Biochemist: The target is a HEAT repeat domain-containing protein from Brevibacillus brevis: MDKNEFKNELPSNYEQLKISASRASNWRERLDAVEELGQWKNKQTIALLTNRMKNDAVYKVQEAAFRKLKEFGEDIQLPPRKKGADFEKWLENT

The starting minibinder is: NAFMKALLKYAYKNDPELFVAALKEVLRQLMKENGETKPLSEDEEEATVEEMAEIFKKWLAQQ

Backbone model:
Amino acid sequence: MDKNEFKNELPSNYEQLKISASRASNWRERLDAVEELGQWKNKQTIALLTNRMKNDAVYKVQEAAFRKLKEFGEDIQLPPRKKGADFEKWLENT
Amino acid sequence: NAFMKALLKYAYKNDPELFVAALKEVLRQLMKENGETKPLSEDEEEATVEEMAEIFKKWLAQQ
């Protein structure tokens, strides 16, 4: 892997990606934007992805942001999957 | 809740619309037990129910 695996600049469509990742009502649209932003490693994309990892209402979007931050080499921790874990516990109660 | 588990098992195999409705009801109960009074948006509920369906499928396969 060479140093150019991640682009250090912002993409030309960064402002649209930022809006899509943070403000789109469709979680699939937010997910797609997170996946694209994960190709551009810089302070701005790291901050945006961190915000999505911590604050998105949909766990799949949080997980995607976490995965991209890990690929960037960030030392970060994925928040717990509360609703999924609660449901698993509910299923195991007999 | 043995009734809800039996309902989920039946609906998973026989009635997809009932299965989704049953998962939504379990989700509401779990949120109520956690003191979560603010409802999820339609988009957030759909994504959460999809996650729950995947969890249920794995659980059922282990039965």
């Amino acid at each position: 892997m060479d140093k150019n695996e991640f682009k250090n600049e912002l993409p030309s469509n960064y402002e649209q990606l930022k809006i899509s990742a943070s403000r789109a009502s469709n979680w699939r649209e937010r997910l797609d934007a997170v996946e694209e932003l994960g190709q551009w490693k810089n302070k701005q994309t790291i901050a945006l992805l961190t915000n999505r990892m911590k604050n998105d209402a949909v766990y799949k979007v949080q997980e995607a942001a976490f995965r991209k931050l890990k690929e960037f080499g960030e030392d970060i921790q994925l928040p717990p999957r509360k609703k999924g874990a609660d449901f698993e516990k509910w299923l195991e109660n007999t | 809740n043995a009734f809800m588990k039996a309902l989920l098992k039946y609906a998973y195999k026989n009635d997809p619309e009932l299965f989704v409705a049953a998962l939504k009801e379990v989700l509401r109960q779990l949120m109520k037990e956690n003191g979560e009074t603010k409802p999820l948006s339609e988009d957030e509920e759909e994504a959460t129910v999809e996650e729950m369906a995947e969890i249920f499928k794995k659980w059922l396969a282990q039965q």

Structural biologist: Every structure and binding outcome here is computed, and nothing is measured.

Biochemist: The first candidate changes binder alanine 22 to valine, leucine 30 to isoleucine and alanine 47 to tyrosine. What do the original residues touch?

Structural biologist: In helix 2, Ala22 has no steady contact, while Leu30 meets target Asp86, Phe87 and Trp90. Ala47, in helix 3, meets target Trp27 and Val58. The candidate is expected to be a stronger binder and becomes the running best. Only Tyr47 adds a partner, target Lys60, so its larger ring may help, though no mutation is isolated.

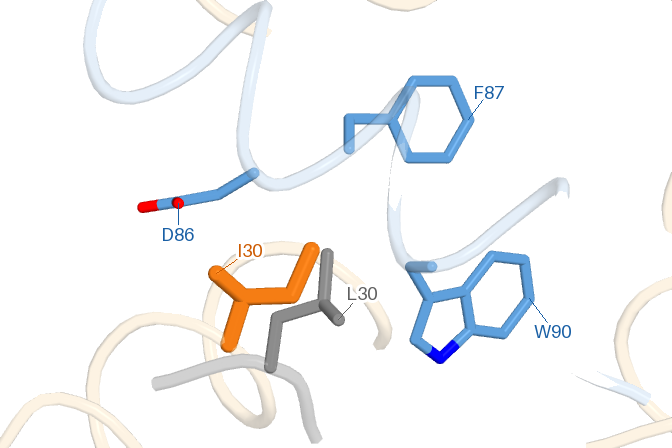
Leucine 30 to isoleucine beside target Asp86, Phe87 and Trp90, with the old side chain gray, the new orange and target residues blue. In every panel, a dashed line is a polar contact in that particular model; the text follows the consensus of the predictions, so the two can differ.

Biochemist: What about lysine 5 to tyrosine, glutamate 36 to leucine and methionine 52 to valine?

Structural biologist: Lys5, in helix 1, hydrogen-bonds to the target backbone at Leu91 and Asn93, loop residue Glu36 pairs with target Lys83, and Met52 touches target Phe87. The combination is predicted to be very damaging. No reliable complex emerges, perhaps because polar links disappear.

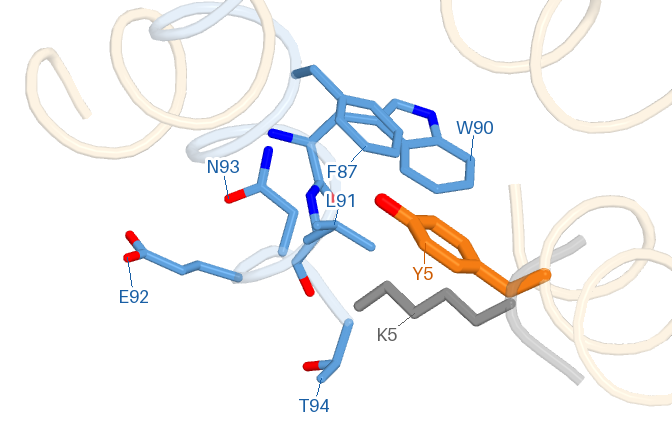
Lysine 5 to tyrosine, overlaid on the earlier pose, near target Trp90, Leu91 and Asn93.

Biochemist: Lysine 5 to glutamate, with tyrosine 47 to lysine?

Structural biologist: Lys5 also lies against target Trp90, and Tyr47 covers target Trp27, Val58 and Lys60. A much weaker binder is expected, with no settled placement. Glutamate cannot donate lysine's hydrogen bonds, and Lys47 might repel target Lys60.

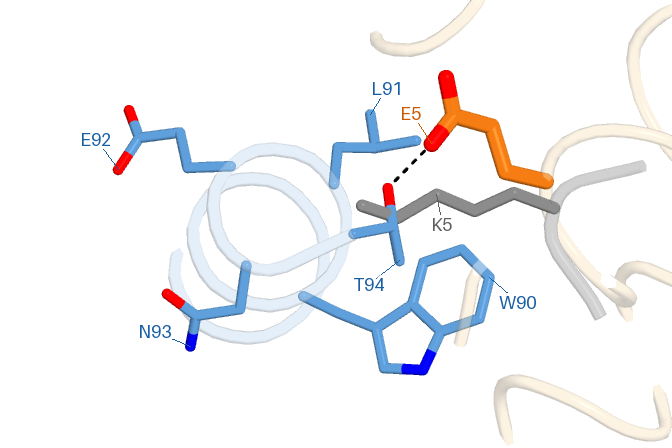
Lysine 5 to glutamate near target Trp90, Leu91 and Asn93.

Biochemist: Serine 41 to tryptophan and tryptophan 59 to phenylalanine?

Structural biologist: Loop residue Ser41 hydrogen-bonds to the backbone of target Ala24, and Trp59 rests on target Leu91. The pair is predicted to be severely damaging. The binding geometry becomes uncertain; crowding at 41 or reduced coverage at 59 could contribute.

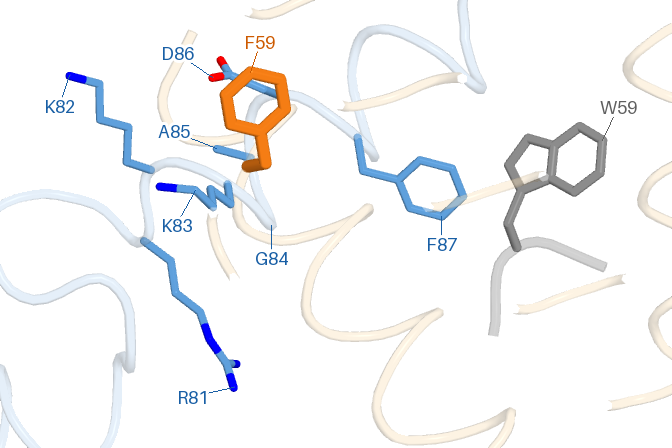
Tryptophan 59 to phenylalanine, overlaid on the earlier pose, with target Arg81 through Phe87.

Biochemist: How do methionine 31 to arginine and glutamate 51 to proline fare?

Structural biologist: Met31 touches target Lys83, and Glu51 forms a salt bridge with target Arg81. This candidate is expected to be a far weaker binder, without a dependable pose. Arginine may repel the lysine, while proline removes the bridge and probably distorts helix 3.

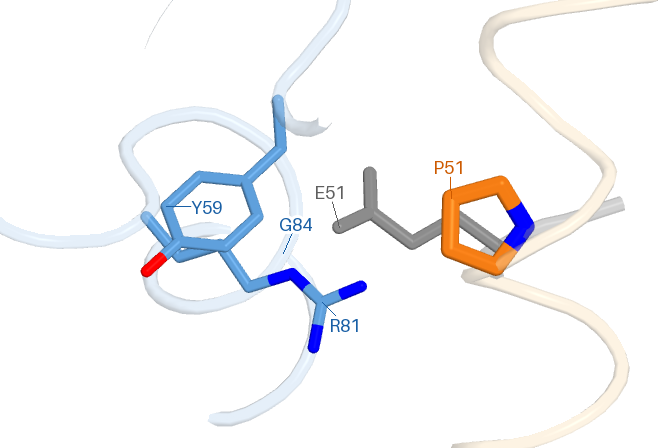
Glutamate 51 to proline, overlaid on the earlier pose, near target Tyr59, Arg81 and Gly84.

Biochemist: Threonine 48 to tyrosine and methionine 52 to leucine?

Structural biologist: These helix 3 residues touch target Lys83 and Phe87, respectively. The change is predicted to be highly advantageous and gives the new running best. Leu52 keeps its partner. Tyr48 retains target Lys83, reaches Ala57 and Val58, and hydrogen-bonds to the backbone of Ala57 and Tyr59. A ring with an anchoring hydroxyl plausibly suits this site, though Leu52 may contribute.

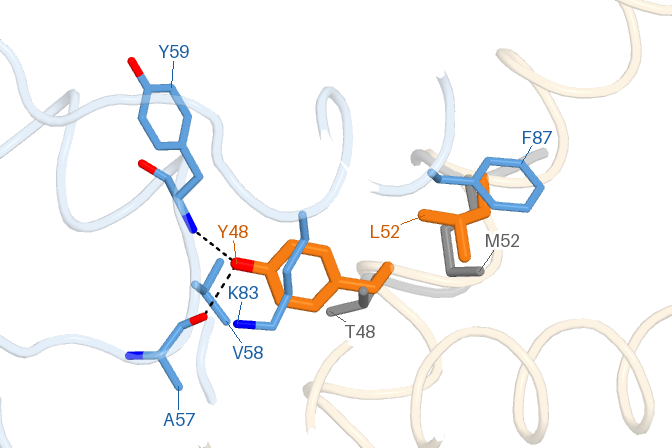
Threonine 48 to tyrosine and methionine 52 to leucine, with target Ala57, Val58, Tyr59, Lys83 and Phe87.

Biochemist: Glutamate 44 to aspartate, with tyrosine 48 to arginine?

Structural biologist: Glu44 pairs with target Arg30, and Tyr48 holds the backbone bonds just described. A weaker binder is expected. Asp44 preserves the salt bridge, but Arg48 loses those bonds and brings positive charge near target Lys83, making it the likelier cause.

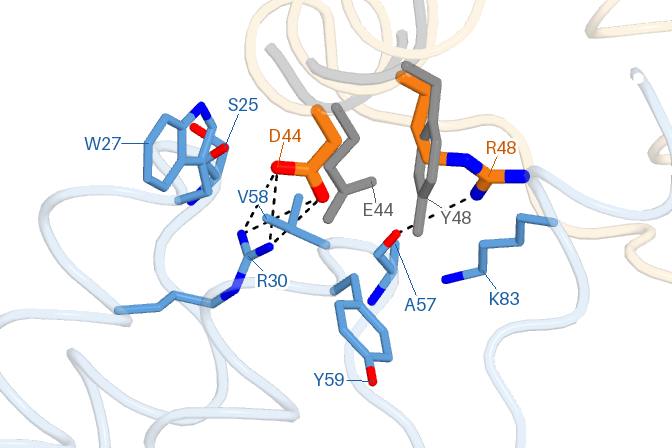
Glutamate 44 to aspartate and tyrosine 48 to arginine, near target Arg30, Ala57, Tyr59 and Lys83.

Biochemist: Methionine 31 to leucine and phenylalanine 56 to leucine?

Structural biologist: Met31 lies against target Lys83, and Phe56 against target Phe87 and Leu91. Together the mutations are predicted to be advantageous, and the running best takes both. The leucines keep those partners. Binder Leu8 gains target Phe87 and binder Lys5 bonds to target Trp90's backbone, although binder Glu36 loses its salt bridge. Helix 1 may sit more snugly.

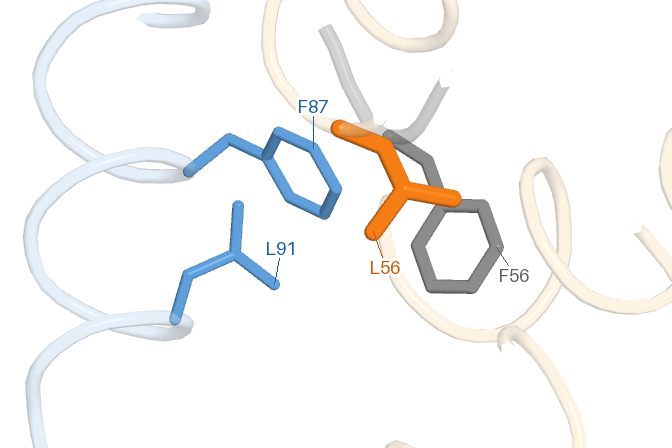
Phenylalanine 56 to leucine beside target Phe87 and Leu91.

Biochemist: What of serine 41 to proline and isoleucine 55 to methionine?

Structural biologist: Ser41 now only grazes target Ala24, while Ile55 meets target Gly84, Phe87 and Glu88. The result is expected to be a much weaker binder. Both positions keep their partners, but binder Leu8, Leu40 and Leu56 lose contacts, suggesting a shifted fit.

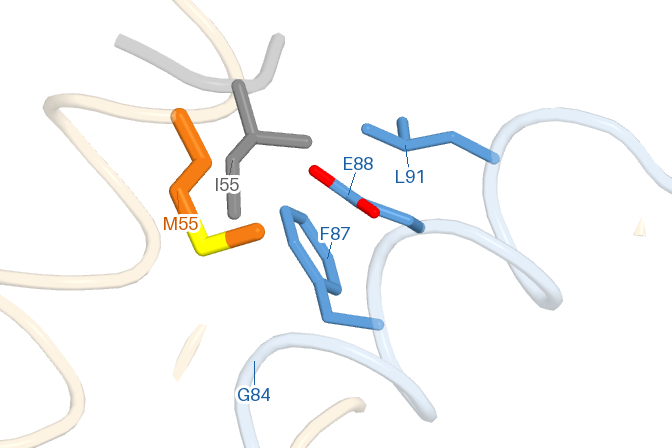
Isoleucine 55 to methionine among target Gly84, Phe87, Glu88 and Leu91.

Biochemist: Tyrosine 47 to arginine, isoleucine 55 to leucine and leucine 56 to aspartate?

Structural biologist: Tyr47 now also hydrogen-bonds to target Lys60's backbone, while Ile55 and Leu56 share target Phe87. The set is predicted to be heavily damaging, leaving no convincing complex. Aspartate probably suits that hydrophobic patch poorly, and arginine may repel target Lys60.

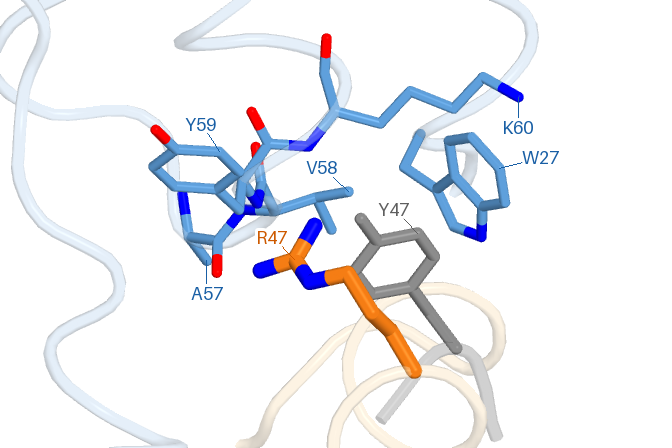
Tyrosine 47 to arginine, overlaid on the earlier pose, near target Trp27, Val58 and Lys60.

Biochemist: And leucine 52 to aspartate with isoleucine 55 to leucine?

Structural biologist: Both original residues contact target Phe87. Again, a far weaker binder is expected. Asp52 stays against that ring, where burying a charge is probably costly, and Leu55 loses target Gly84.

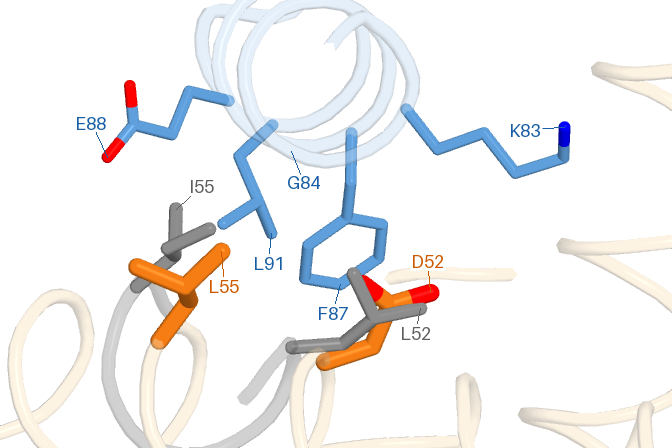
Leucine 52 to aspartate and isoleucine 55 to leucine, near target Gly84, Phe87 and Glu88.

Biochemist: Tyrosine 47 to isoleucine and tyrosine 48 to phenylalanine?

Structural biologist: Both tyrosines cover target Val58 and bond to the nearby backbone. Replacing them is predicted to be very damaging, and no pose is trustworthy. Neither replacement has a hydroxyl, suggesting that hydrophobic bulk alone is insufficient here.

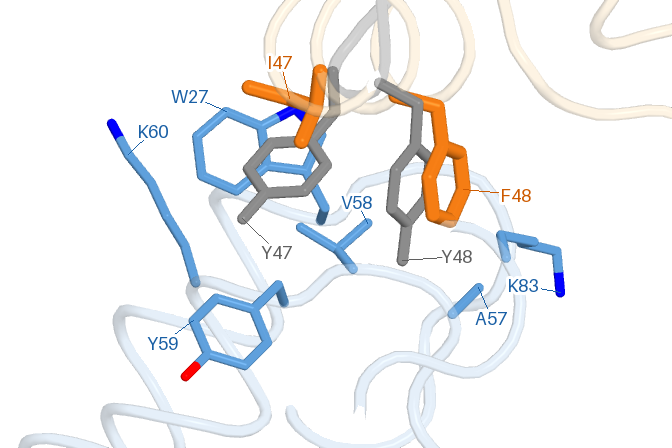
Tyrosine 47 to isoleucine and tyrosine 48 to phenylalanine, with target Trp27, Ala57 through Lys60, and Lys83.

Biochemist: Serine 41 to leucine, tyrosine 47 to tryptophan and glutamate 51 to aspartate?

Structural biologist: Ser41 skims target Ala24, Tyr47 bonds to target Lys60, and Glu51 pairs with target Arg81. This is expected to be a much weaker binder. Leu41 reaches target Ser25, Asp51 keeps the bridge, and Trp47 adds target Tyr59 but loses the backbone bond, which may outweigh the extra packing.

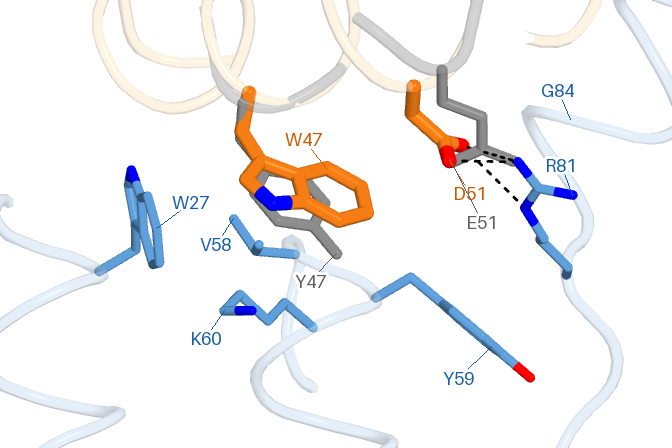
Tyrosine 47 to tryptophan and glutamate 51 to aspartate, near target Trp27, Tyr59, Lys60 and Arg81.

Biochemist: Asparagine 1 to tyrosine, asparagine 34 to tyrosine and leucine 56 to serine?

Structural biologist: Asn1 touches target Trp90, Asn34 hydrogen-bonds to target Asp86, and Leu56 covers target Phe87 and Leu91. The trio is predicted to be severely damaging. Tyr1 keeps its partner, and Tyr34 trades its bond for contacts with target Lys82, Asp86 and Lys89. Ser56 hardly reaches target Phe87, and binder Leu8 and Leu23 lose it, so the hydrophobic cluster probably loosens.

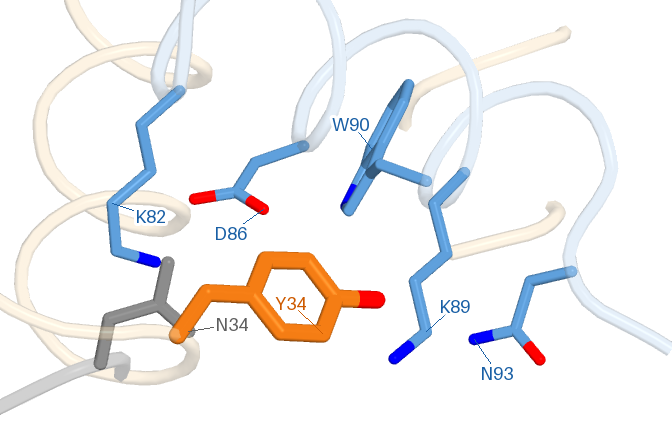
Asparagine 34 to tyrosine near target Lys82, Asp86 and Lys89.

Biochemist: Lysine 5 to arginine, leucine 8 to phenylalanine and isoleucine 30 to phenylalanine?

Structural biologist: Lys5 grips the backbone near the target's C-terminus, while Leu8 and Ile30 contact target Phe87 and Trp90. A far weaker binder is expected, its placement unresolved. The larger side chains may overfill this space.

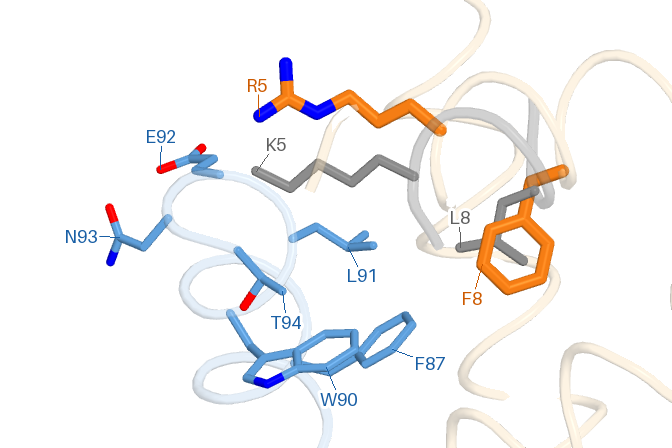
Lysine 5 to arginine and leucine 8 to phenylalanine, near target Phe87, Trp90 and Asn93.

Biochemist: Leucine 52 to methionine and tryptophan 59 to leucine?

Structural biologist: They currently rest on target Phe87 and Leu91, respectively. The pair is predicted to be highly damaging. Met52 keeps its contact, but Leu59 scarcely reaches its partner, and binder Leu8 and Leu56 lose target Phe87. The big ring may support the surrounding packing.

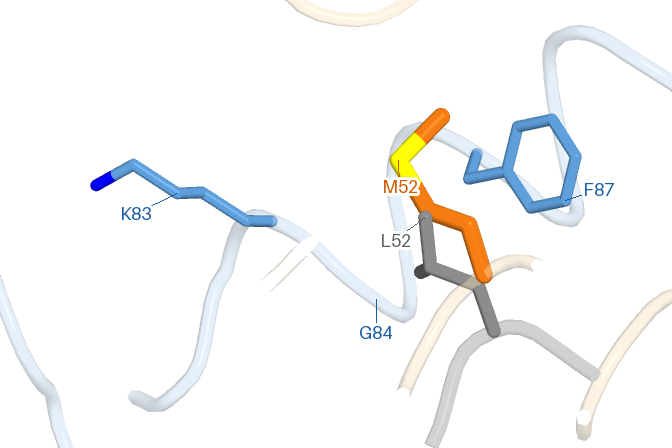
Leucine 52 to methionine beside target Lys83, Gly84 and Phe87.

Biochemist: Asparagine 1 to threonine, isoleucine 30 to methionine and glutamate 51 to aspartate?

Structural biologist: Asn1 and Ile30 touch target Trp90, and Glu51 pairs with target Arg81. The candidate is expected to be a much weaker binder. Asp51 retains the bridge, but Thr1 only brushes target Trp90 and Met30 trades it for Asp86, possibly leaving that ring exposed.

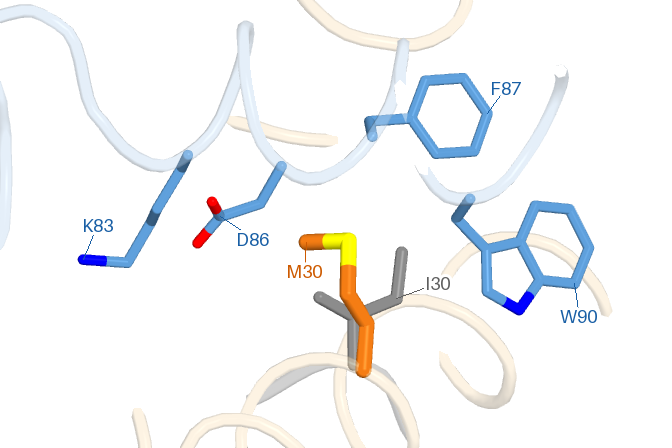
Isoleucine 30 to methionine near target Asp86, Phe87 and Trp90.

Biochemist: Asparagine 1 to isoleucine and glutamate 51 to leucine?

Structural biologist: The original partners are again target Trp90 and Arg81. These mutations are predicted to be very damaging. Both partners stay in contact, but leucine cannot form the salt bridge, a plausible cost.

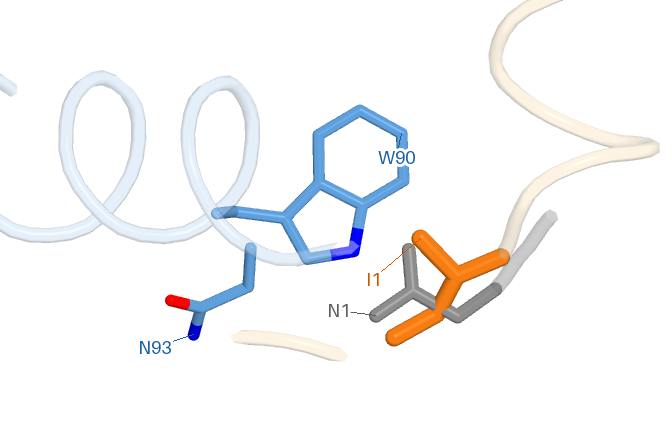
Asparagine 1 to isoleucine near target Trp90 and Asn93.

Biochemist: Which design is best overall?

Structural biologist: The one carrying Val22, Ile30, Leu31, Tyr47, Tyr48, Leu52 and Leu56. It has a confidently modelled interface and is expected to be a far stronger binder than the start: NAFMKALLKYAYKNDPELFVAVLKEVLRQILKENGETKPLSEDEEEYYVEELAEILKKWLAQQ

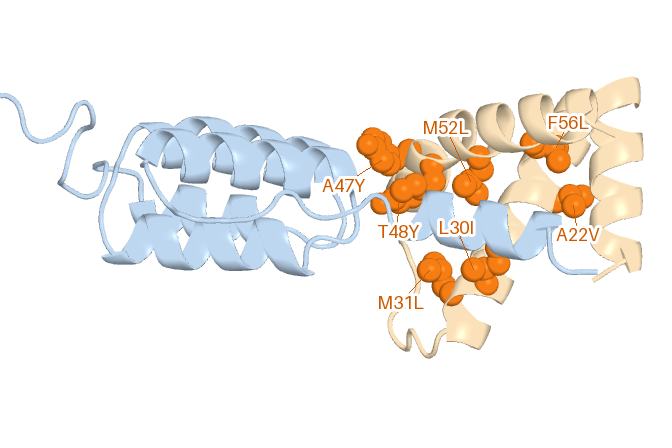
The final complex, target pale blue and binder pale orange, with side chains differing from the start as orange spheres.

Biochemist: What does this target want from a binder?

Structural biologist: The predictions favor hydrophobic cover for target Phe87, Trp90 and Leu91, from binder Leu8, Leu23, Val26, Ile30, Leu52, Ile55, Leu56 and the larger Trp59. They favor tyrosines at binder 47 and 48, packing around target Val58 and bonding to the nearby backbone. Around these, binder Lys5 bonds to the target's C-terminal backbone, Asn34 to target Asp86, and Glu44 and Glu51 pair with target Arg30 and Arg81.

They disfavor charged or small polar residues against target Phe87, positive charge near target Lys60 or Lys83, proline within helix 3, and loss of the tyrosine hydroxyls. Because mutations always come in groups, each single-position preference remains an inference.